# Mutations in a minibinder against V-type ATPase subunit F

The target was V-type H+-transporting ATPase subunit F (ATPVF, ntpF).

Target sequence: MRIVAIGSRVFTTSFQLGGVEGLKVDISLEALTEINKLIEKNDVGLILLSDDIAKDIQKKLIEIRAKTPIPLIFELPTPGSKKKKIDYRALFNQSLGV

Starting binder sequence: SDELSPEQRRELSEMADGVVAKLRRKIRRAKSPRLRESIRLLIRFVEKLRKPKSQVAYEIMESLAEQLSQ

Predicted starting complex, target first:
């Protein structure tokens, strides 16, 4: 089974270091089309989907997950774009440890 | 900025251990051989994510840990 990353060039390039295939998409409808193709191929076990693409198709993703348990679909941030990078829990842990 | 502090490297490792433990429990509960294979793919991805010790790996691992808490 394969792992496929779907998102922008920055997102897909970030996962190639782990031997993950990249599918570059620019808009959420392209991502949905590609996800449905990958489901039909039945050789993909895991899809890593960029969260900026995923946010616009949440209802469809819920339907897909309910109907099709494989592939697993995980929504991930584009590296370097994380607005929650400053997590109060991580900050407090560093303060207590220092 | 791309390198993790010693504490962040420890946090990455702890998150990875937690993620792997949760995924192993999901394997034991999975009734489909194909679903177990998919979860094993994710475990391999998580283990590779430990190696770079970078902010990229930390951010991805944090997101995986959060999603698996649901």
């Amino acid at each position: 089974m394969r792992i496929v990353a779907i998102g922008s060039r920055v997102f897909t390039t970030s996962f190639q270091l782990g031997g993950v295939e990249g599918l570059k998409v620019d808009i959420s409808l392209e991502a949905l089309t590609e996800i449905n193709k990958l489901i039909e191929k039945n050789d993909v076990g895991l899809i890593l989907l960029s969260d900026d693409i995923a946010k616009d198709i949440q209802k469809k993703l819920i339907e897909i997950r309910a109907k099709t348990p494989i592939p697993l679909i995980f929504e991930l941030p584009t590296p370097g774009s994380k607005k929650k990078k400053i997590d109060y829990r991580a900050l407090f842990n560093q303060s207590l440890g220092v | 900025s791309d390198e993790l502090s010693p504490e962040q490297r420890r946090e990455l490792s702890e998150m990875a251990d937690g993620v792997v433990a949760k995924l192993r429990r999901k394997i034991r509960r999975a009734k489909s051989p194909r679903l177990r294979e998919s979860i094993r793919l994710l475990i391999r991805f998580v283990e590779k994510l430990r190696k770079p010790k970078s902010q990229v790996a930390y951010e991805i691992m944090e997101s995986l840990a959060e999603q698996l808490s649901q």

All structures were generated by a model, and the effects on binding were predicted from them rather than measured.

## Helix 2 and accompanying positions in helix 3

The first mutant combined L41E and L68V. Binder L41, in helix 2, lay against target M1, R2, I3 and G45, while L68, in helix 3, touched target F74. Predicted affinity fell sharply, and the starting sequence remained the working design. The mutant could not be placed reliably on the target. A charge in a largely nonpolar site and a shorter side chain beside F74 were both plausible causes.

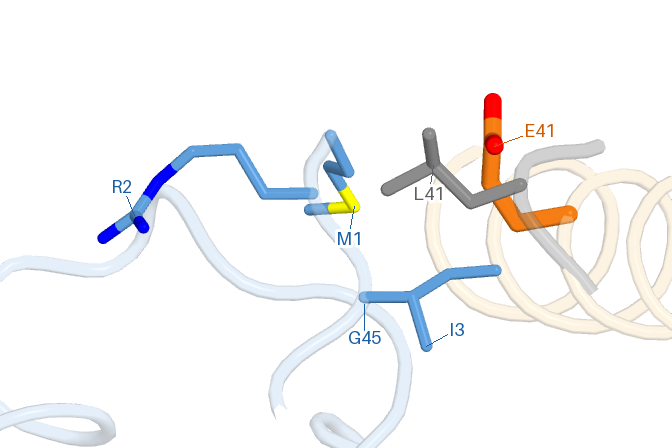
L41E is shown with target M1, R2, I3 and G45, with the old side chain in gray, the new one in orange and target residues in blue. These views use one predicted model apiece and draw its polar contacts as dashes; some don't hold up in repeat predictions, and the text doesn't count them.

E37H was paired with E66K. Binder E37 touched target M1 and hydrogen-bonded to its backbone, whereas E66 had no lasting contact. The pair lowered predicted affinity and was dropped. H37 kept the contact without the hydrogen bond, and K66 stayed clear of the target. The binder also moved, gaining contacts around target P69 and L72 but losing those with F15, P79 and G80. The missing bond to M1 may have contributed.

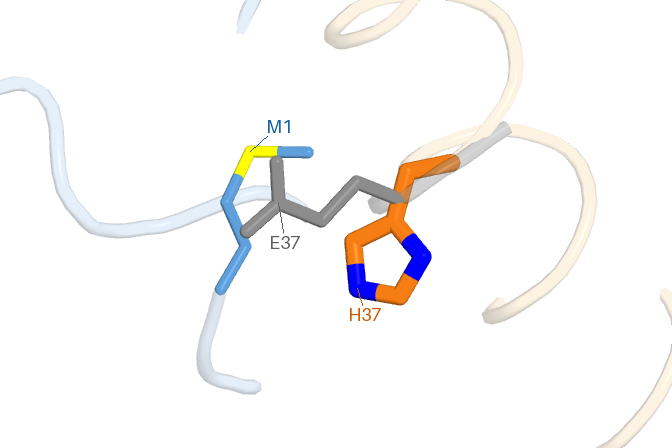
E37H is shown beside target M1.

L35F and E59T came next. Binder L35 rested on target I70, and E59 touched target K82 and hydrogen-bonded to the backbone of G80. Predicted affinity held steady, so neither mutation was kept. In a shifted arrangement, F35 reached target L72 as well as I70, and T59 met P77. Either both positions were tolerant or their effects offset each other.

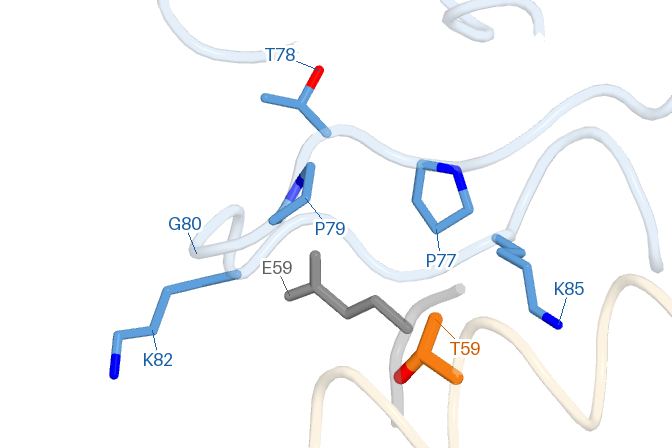
E59T is shown with target P77, P79, G80 and K82.

R34H replaced a binder arginine in helix 2 that hydrogen-bonded to target N42, including its backbone. A large fall in predicted affinity followed, and R34 was retained. H34 lay against target I70 instead, and the binder changed position. Histidine probably lacked the reach and the array of donors that let arginine hold the N42 loop.

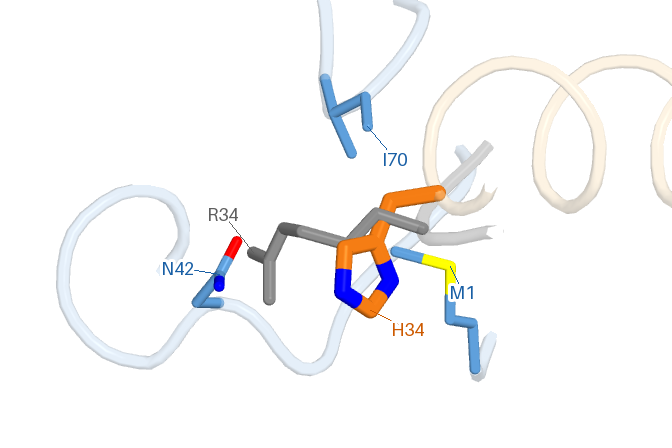
R34H is shown with target M1, N42 and I70.

L41R, accompanied by E62F, again altered the binder leucine that covered target M1, R2, I3 and G45. E62, in helix 3, had no persistent partner. The mutant was discarded after predicted affinity fell steeply. No dependable binding arrangement emerged. Charges of both signs at position 41 had now coincided with large losses, suggesting a nonpolar preference, although each came with a second mutation.

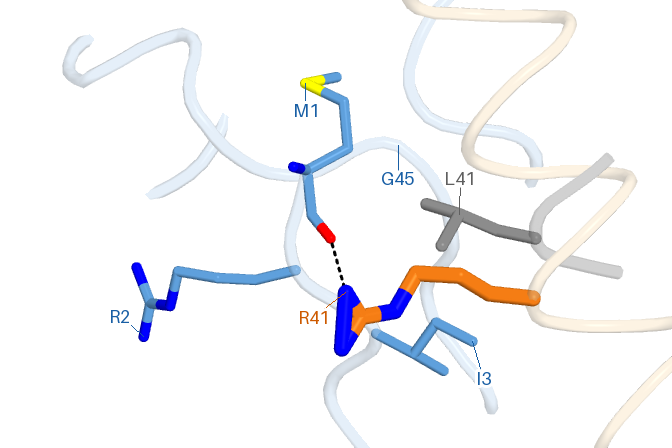
L41R is shown with target M1, R2, I3 and G45.

## Helix 3, the target's strands and its C-terminal helix

I39Y was combined with E62W. Binder I39, in helix 2, only grazed target L72, and E62 made no sustained contact. Predicted affinity rose, and this mutant became the working design. Y39 settled against target L72, while W62 met target I86, D87, Y88 and L91. The binder shifted, bringing E11 and E14 of helix 1 against target Y88 and F92. The large rings probably buried nonpolar surface that had been left uncovered, though their separate contributions were unknown.

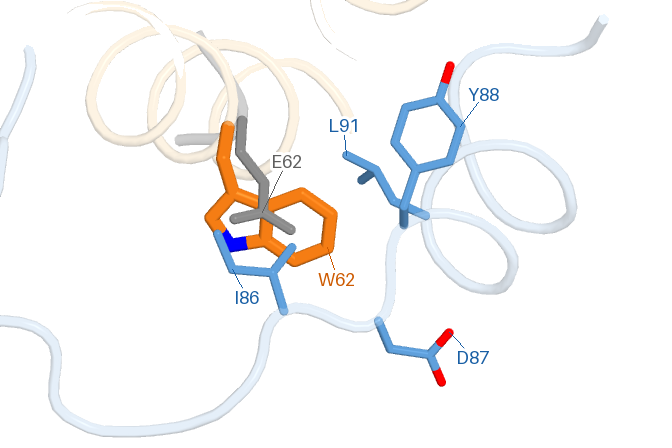
E62W is shown with target I86, D87, Y88 and L91.

I60Q changed a helix 3 residue that sat against target F15 and L76. It produced a large rise in predicted affinity and joined I39Y and E62W in the working design. Q60 preserved both contacts, reached target P77 and hydrogen-bonded to its backbone. Elsewhere, binder F45 gained target L76, K48 gained L17 and W62 gained F92, while binder contacts from L41 to R2, F45 to I3 and E11 to Y88 were lost. A longer side chain without isoleucine's branch near the backbone may have fitted this site better and let its neighbors settle.

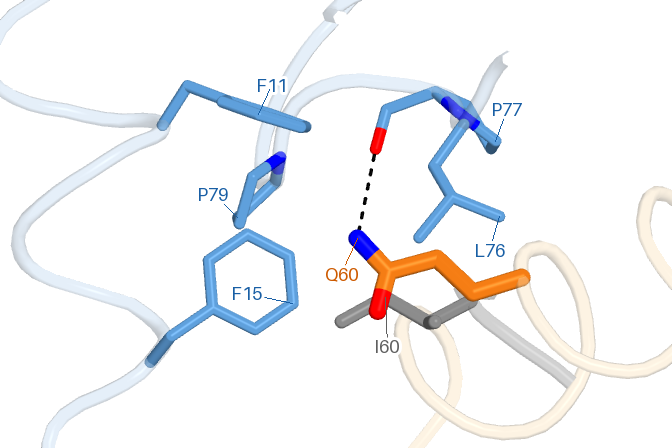
I60Q is shown with target F15, L76 and P77.

S63A removed the hydroxyl of binder S63, which hydrogen-bonded to the backbone of target E75. Predicted affinity was essentially unchanged, and the serine stayed. A63 only skimmed target E75, L76 and P77, and binder W62 lost F92. The serine's hydrogen bond apparently added little, perhaps because water could replace it.

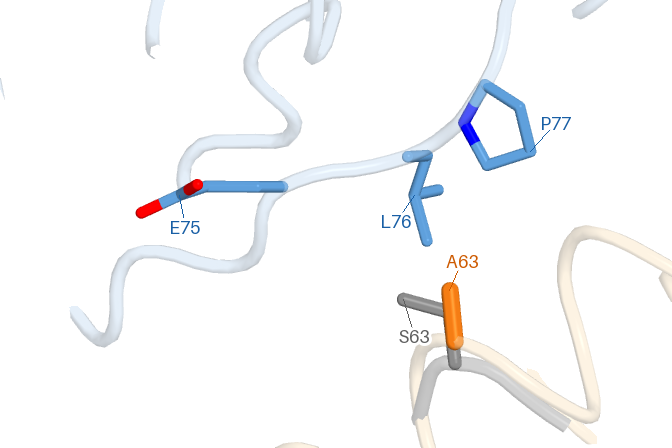
S63A is shown with target E75, L76 and P77.

A30T and E59A altered a binder loop residue with no regular contact and a helix 3 glutamate that now lay against target Y88. With predicted affinity about level, neither was adopted. T30 remained off the interface, and A59 touched target K83. Binder E11 regained target Y88, and W62 traded F92 for I86 and D87. As with E59T, the result suggested that the glutamate was dispensable.

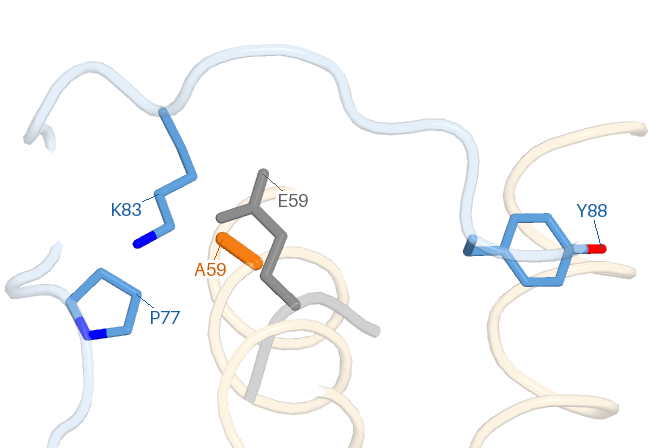
E59A is shown with target P77, K83 and Y88.

L64V shortened a binder residue that contacted target F74 and L76. It made no appreciable difference to predicted affinity and was not carried forward. V64 kept F74 but lost L76, and binder K48 moved from target L17 to G18. Binder F45 and Q60 still covered L76, which may explain the tolerance.

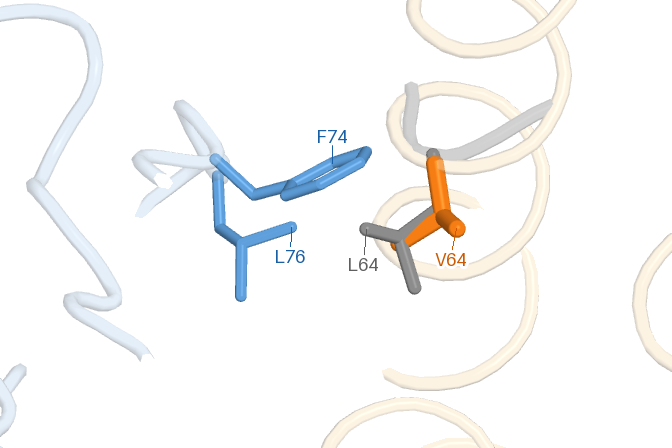
L64V is shown with target F74 and L76.

M15T and Q60F were made together. Binder M15, in helix 1, touched target F92, while Q60 contacted target F15, L76 and P77 and bonded to the P77 backbone. Predicted affinity neither rose nor fell appreciably, and the working design stood. T15 scarcely reached F92, and F60 kept the glutamine's partners without the hydrogen bond. Binder F45 gained target V20, and K48 lost L17. The bond to P77 therefore seemed replaceable, perhaps by the ring's broader nonpolar contact, although M15T was a confounding change.

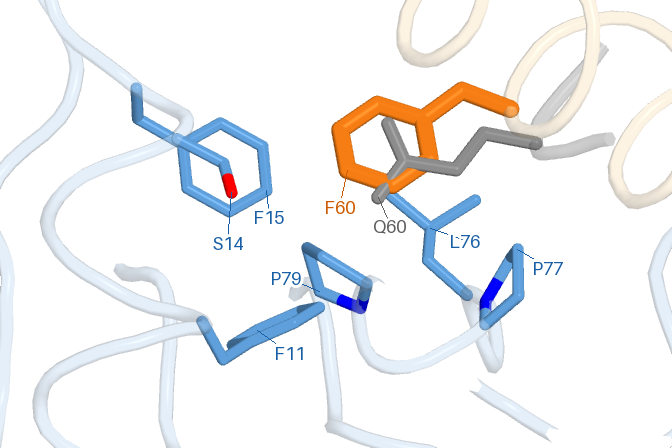
Q60F is shown with target F15, L76 and P77.

Y58F removed the hydroxyl from a helix 3 ring that leaned on target Y88. Predicted affinity stayed where it was, and the tyrosine was kept. F58 made the same contact, implying that the hydroxyl contributed little.

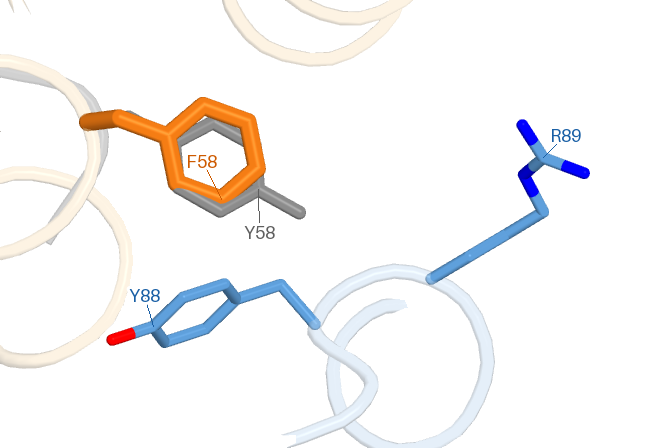
Y58F is shown with target Y88 and R89.

## The target's N-terminus, strand edge and aromatic patch

L41K was tested alone, at the binder leucine that now touched target M1, I3 and G45. Predicted affinity fell, so L41 stayed. K41 hydrogen-bonded to the M1 backbone and still touched M1 and I3, but lost G45. Binder K48 and W62 also lost target L17 and F92, respectively. The new bond probably could not repay the cost of placing a charge in this site, consistent with the glutamate and arginine mutants.

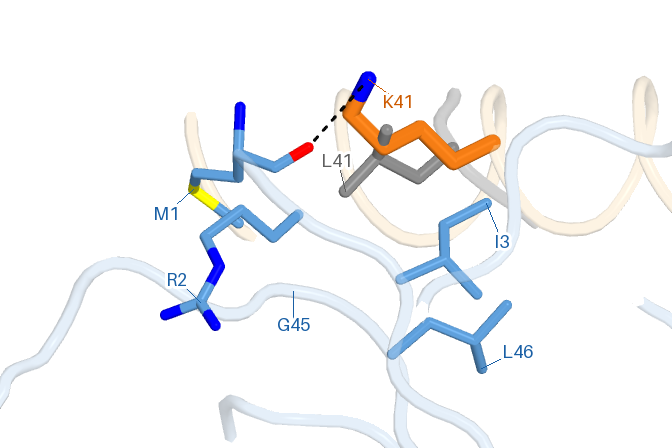
L41K is shown with target M1, I3 and G45.

E37K and Q67L replaced binder residues that hydrogen-bonded to the target backbone. E37 bonded to and touched target M1, while Q67, in helix 3, bonded to target E75 and lay against F74 and E75. The combination caused a steep fall in predicted affinity and was set aside. K37 still touched M1 and L67 still touched F74, but both bonds disappeared. The binder moved, and its M15, L41 and F45 lost target F92, G45 and L76, respectively, despite new contacts elsewhere. The backbone bonds may have held the helices in register, but neither mutation was tested alone.

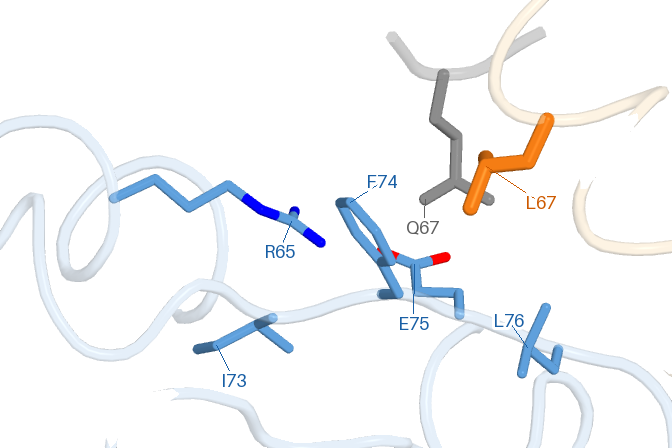
Q67L is shown with target I73, F74, E75 and L76.

E11L replaced a helix 1 glutamate that formed a salt bridge with target R89. Predicted affinity showed no clear change, and E11 was retained. L11 lay against target Y88, R89 and F92, so added nonpolar contact may have balanced the lost charge pair.

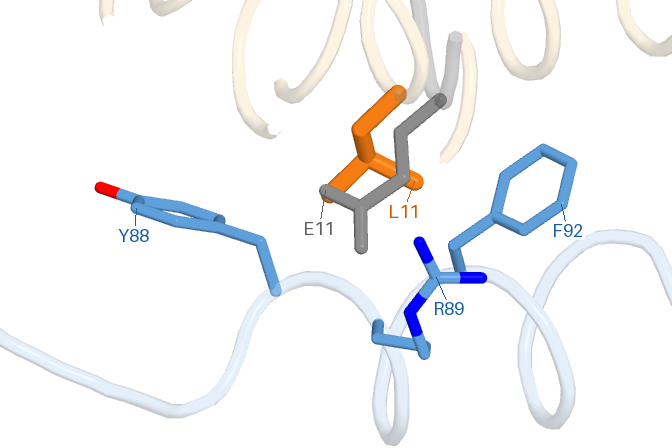
E11L is shown with target Y88, R89 and F92.

Q60L was paired with W62R. Binder Q60 touched target F15, L76 and P77 and bonded to the P77 backbone, while W62 covered target Y88, L91 and F92. Predicted affinity fell far below that of the working design, which was kept. L60 retained the contacts without the bond, R62 touched only F92, and the binder shifted, with K48 losing target L17. Because Q60F had been tolerated without that bond, loss of the tryptophan was the likelier cause, though this was not isolated.

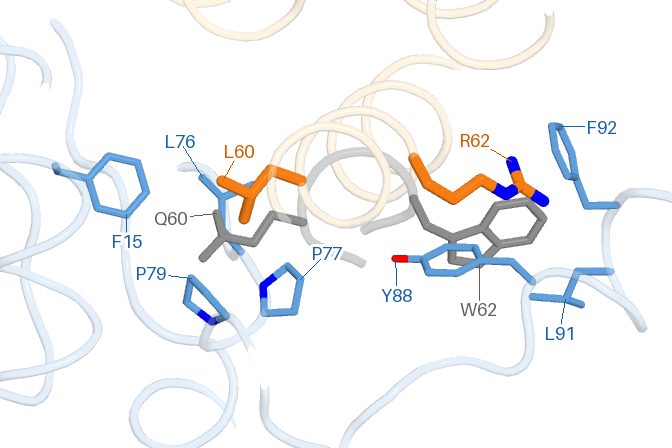
Q60L and W62R are shown with target F15, L76, P77, Y88, L91 and F92.

## The resulting design

The best design carried I39Y, I60Q and E62W. Its predicted affinity was far above that of the starting binder, and its interface was modelled with confidence.

Final binder sequence: SDELSPEQRRELSEMADGVVAKLRRKIRRAKSPRLRESYRLLIRFVEKLRKPKSQVAYEQMWSLAEQLSQ

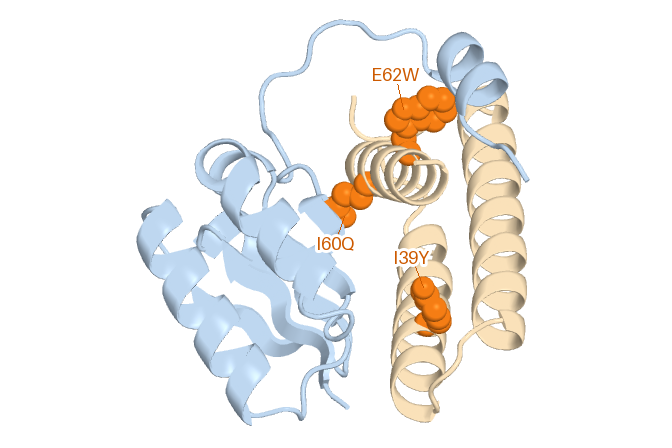
The final complex is shown with the target in pale blue, the binder in pale orange and side chains that differ from the start as orange spheres.

## What the target wants from a binder

The predictions favored a nonpolar core with polar anchors at its edges. Binder L41 covered target M1, I3 and G45, and every mutant with a charge at that position fared worse. Binder L42 and F45, never mutated, joined L64 and L68 over the surface formed by target F15, L46, L48, F74 and L76. At position 60, glutamine reaching target P77 was strongly favored over isoleucine, and phenylalanine appeared comparable in a double mutant. Large aromatic residues at 39 and 62 were favored as a pair, facing target L72 and the Y88, L91 and F92 patch.

Among the polar anchors, arginine at 34, bonded to target N42, had the clearest support. Binder E37 and Q67, bonded to the backbone of target M1 and E75, also appeared worth keeping, on evidence from double mutants. Positions 11, 58, 63 and 64 tolerated the substitutions tried, as did 15, 30, 35 and 59 in combination. The predictions argued against charge at 41, histidine at 34, removing the backbone bonds at 37 and 67 together, and probably exchanging the tryptophan at 62 for arginine.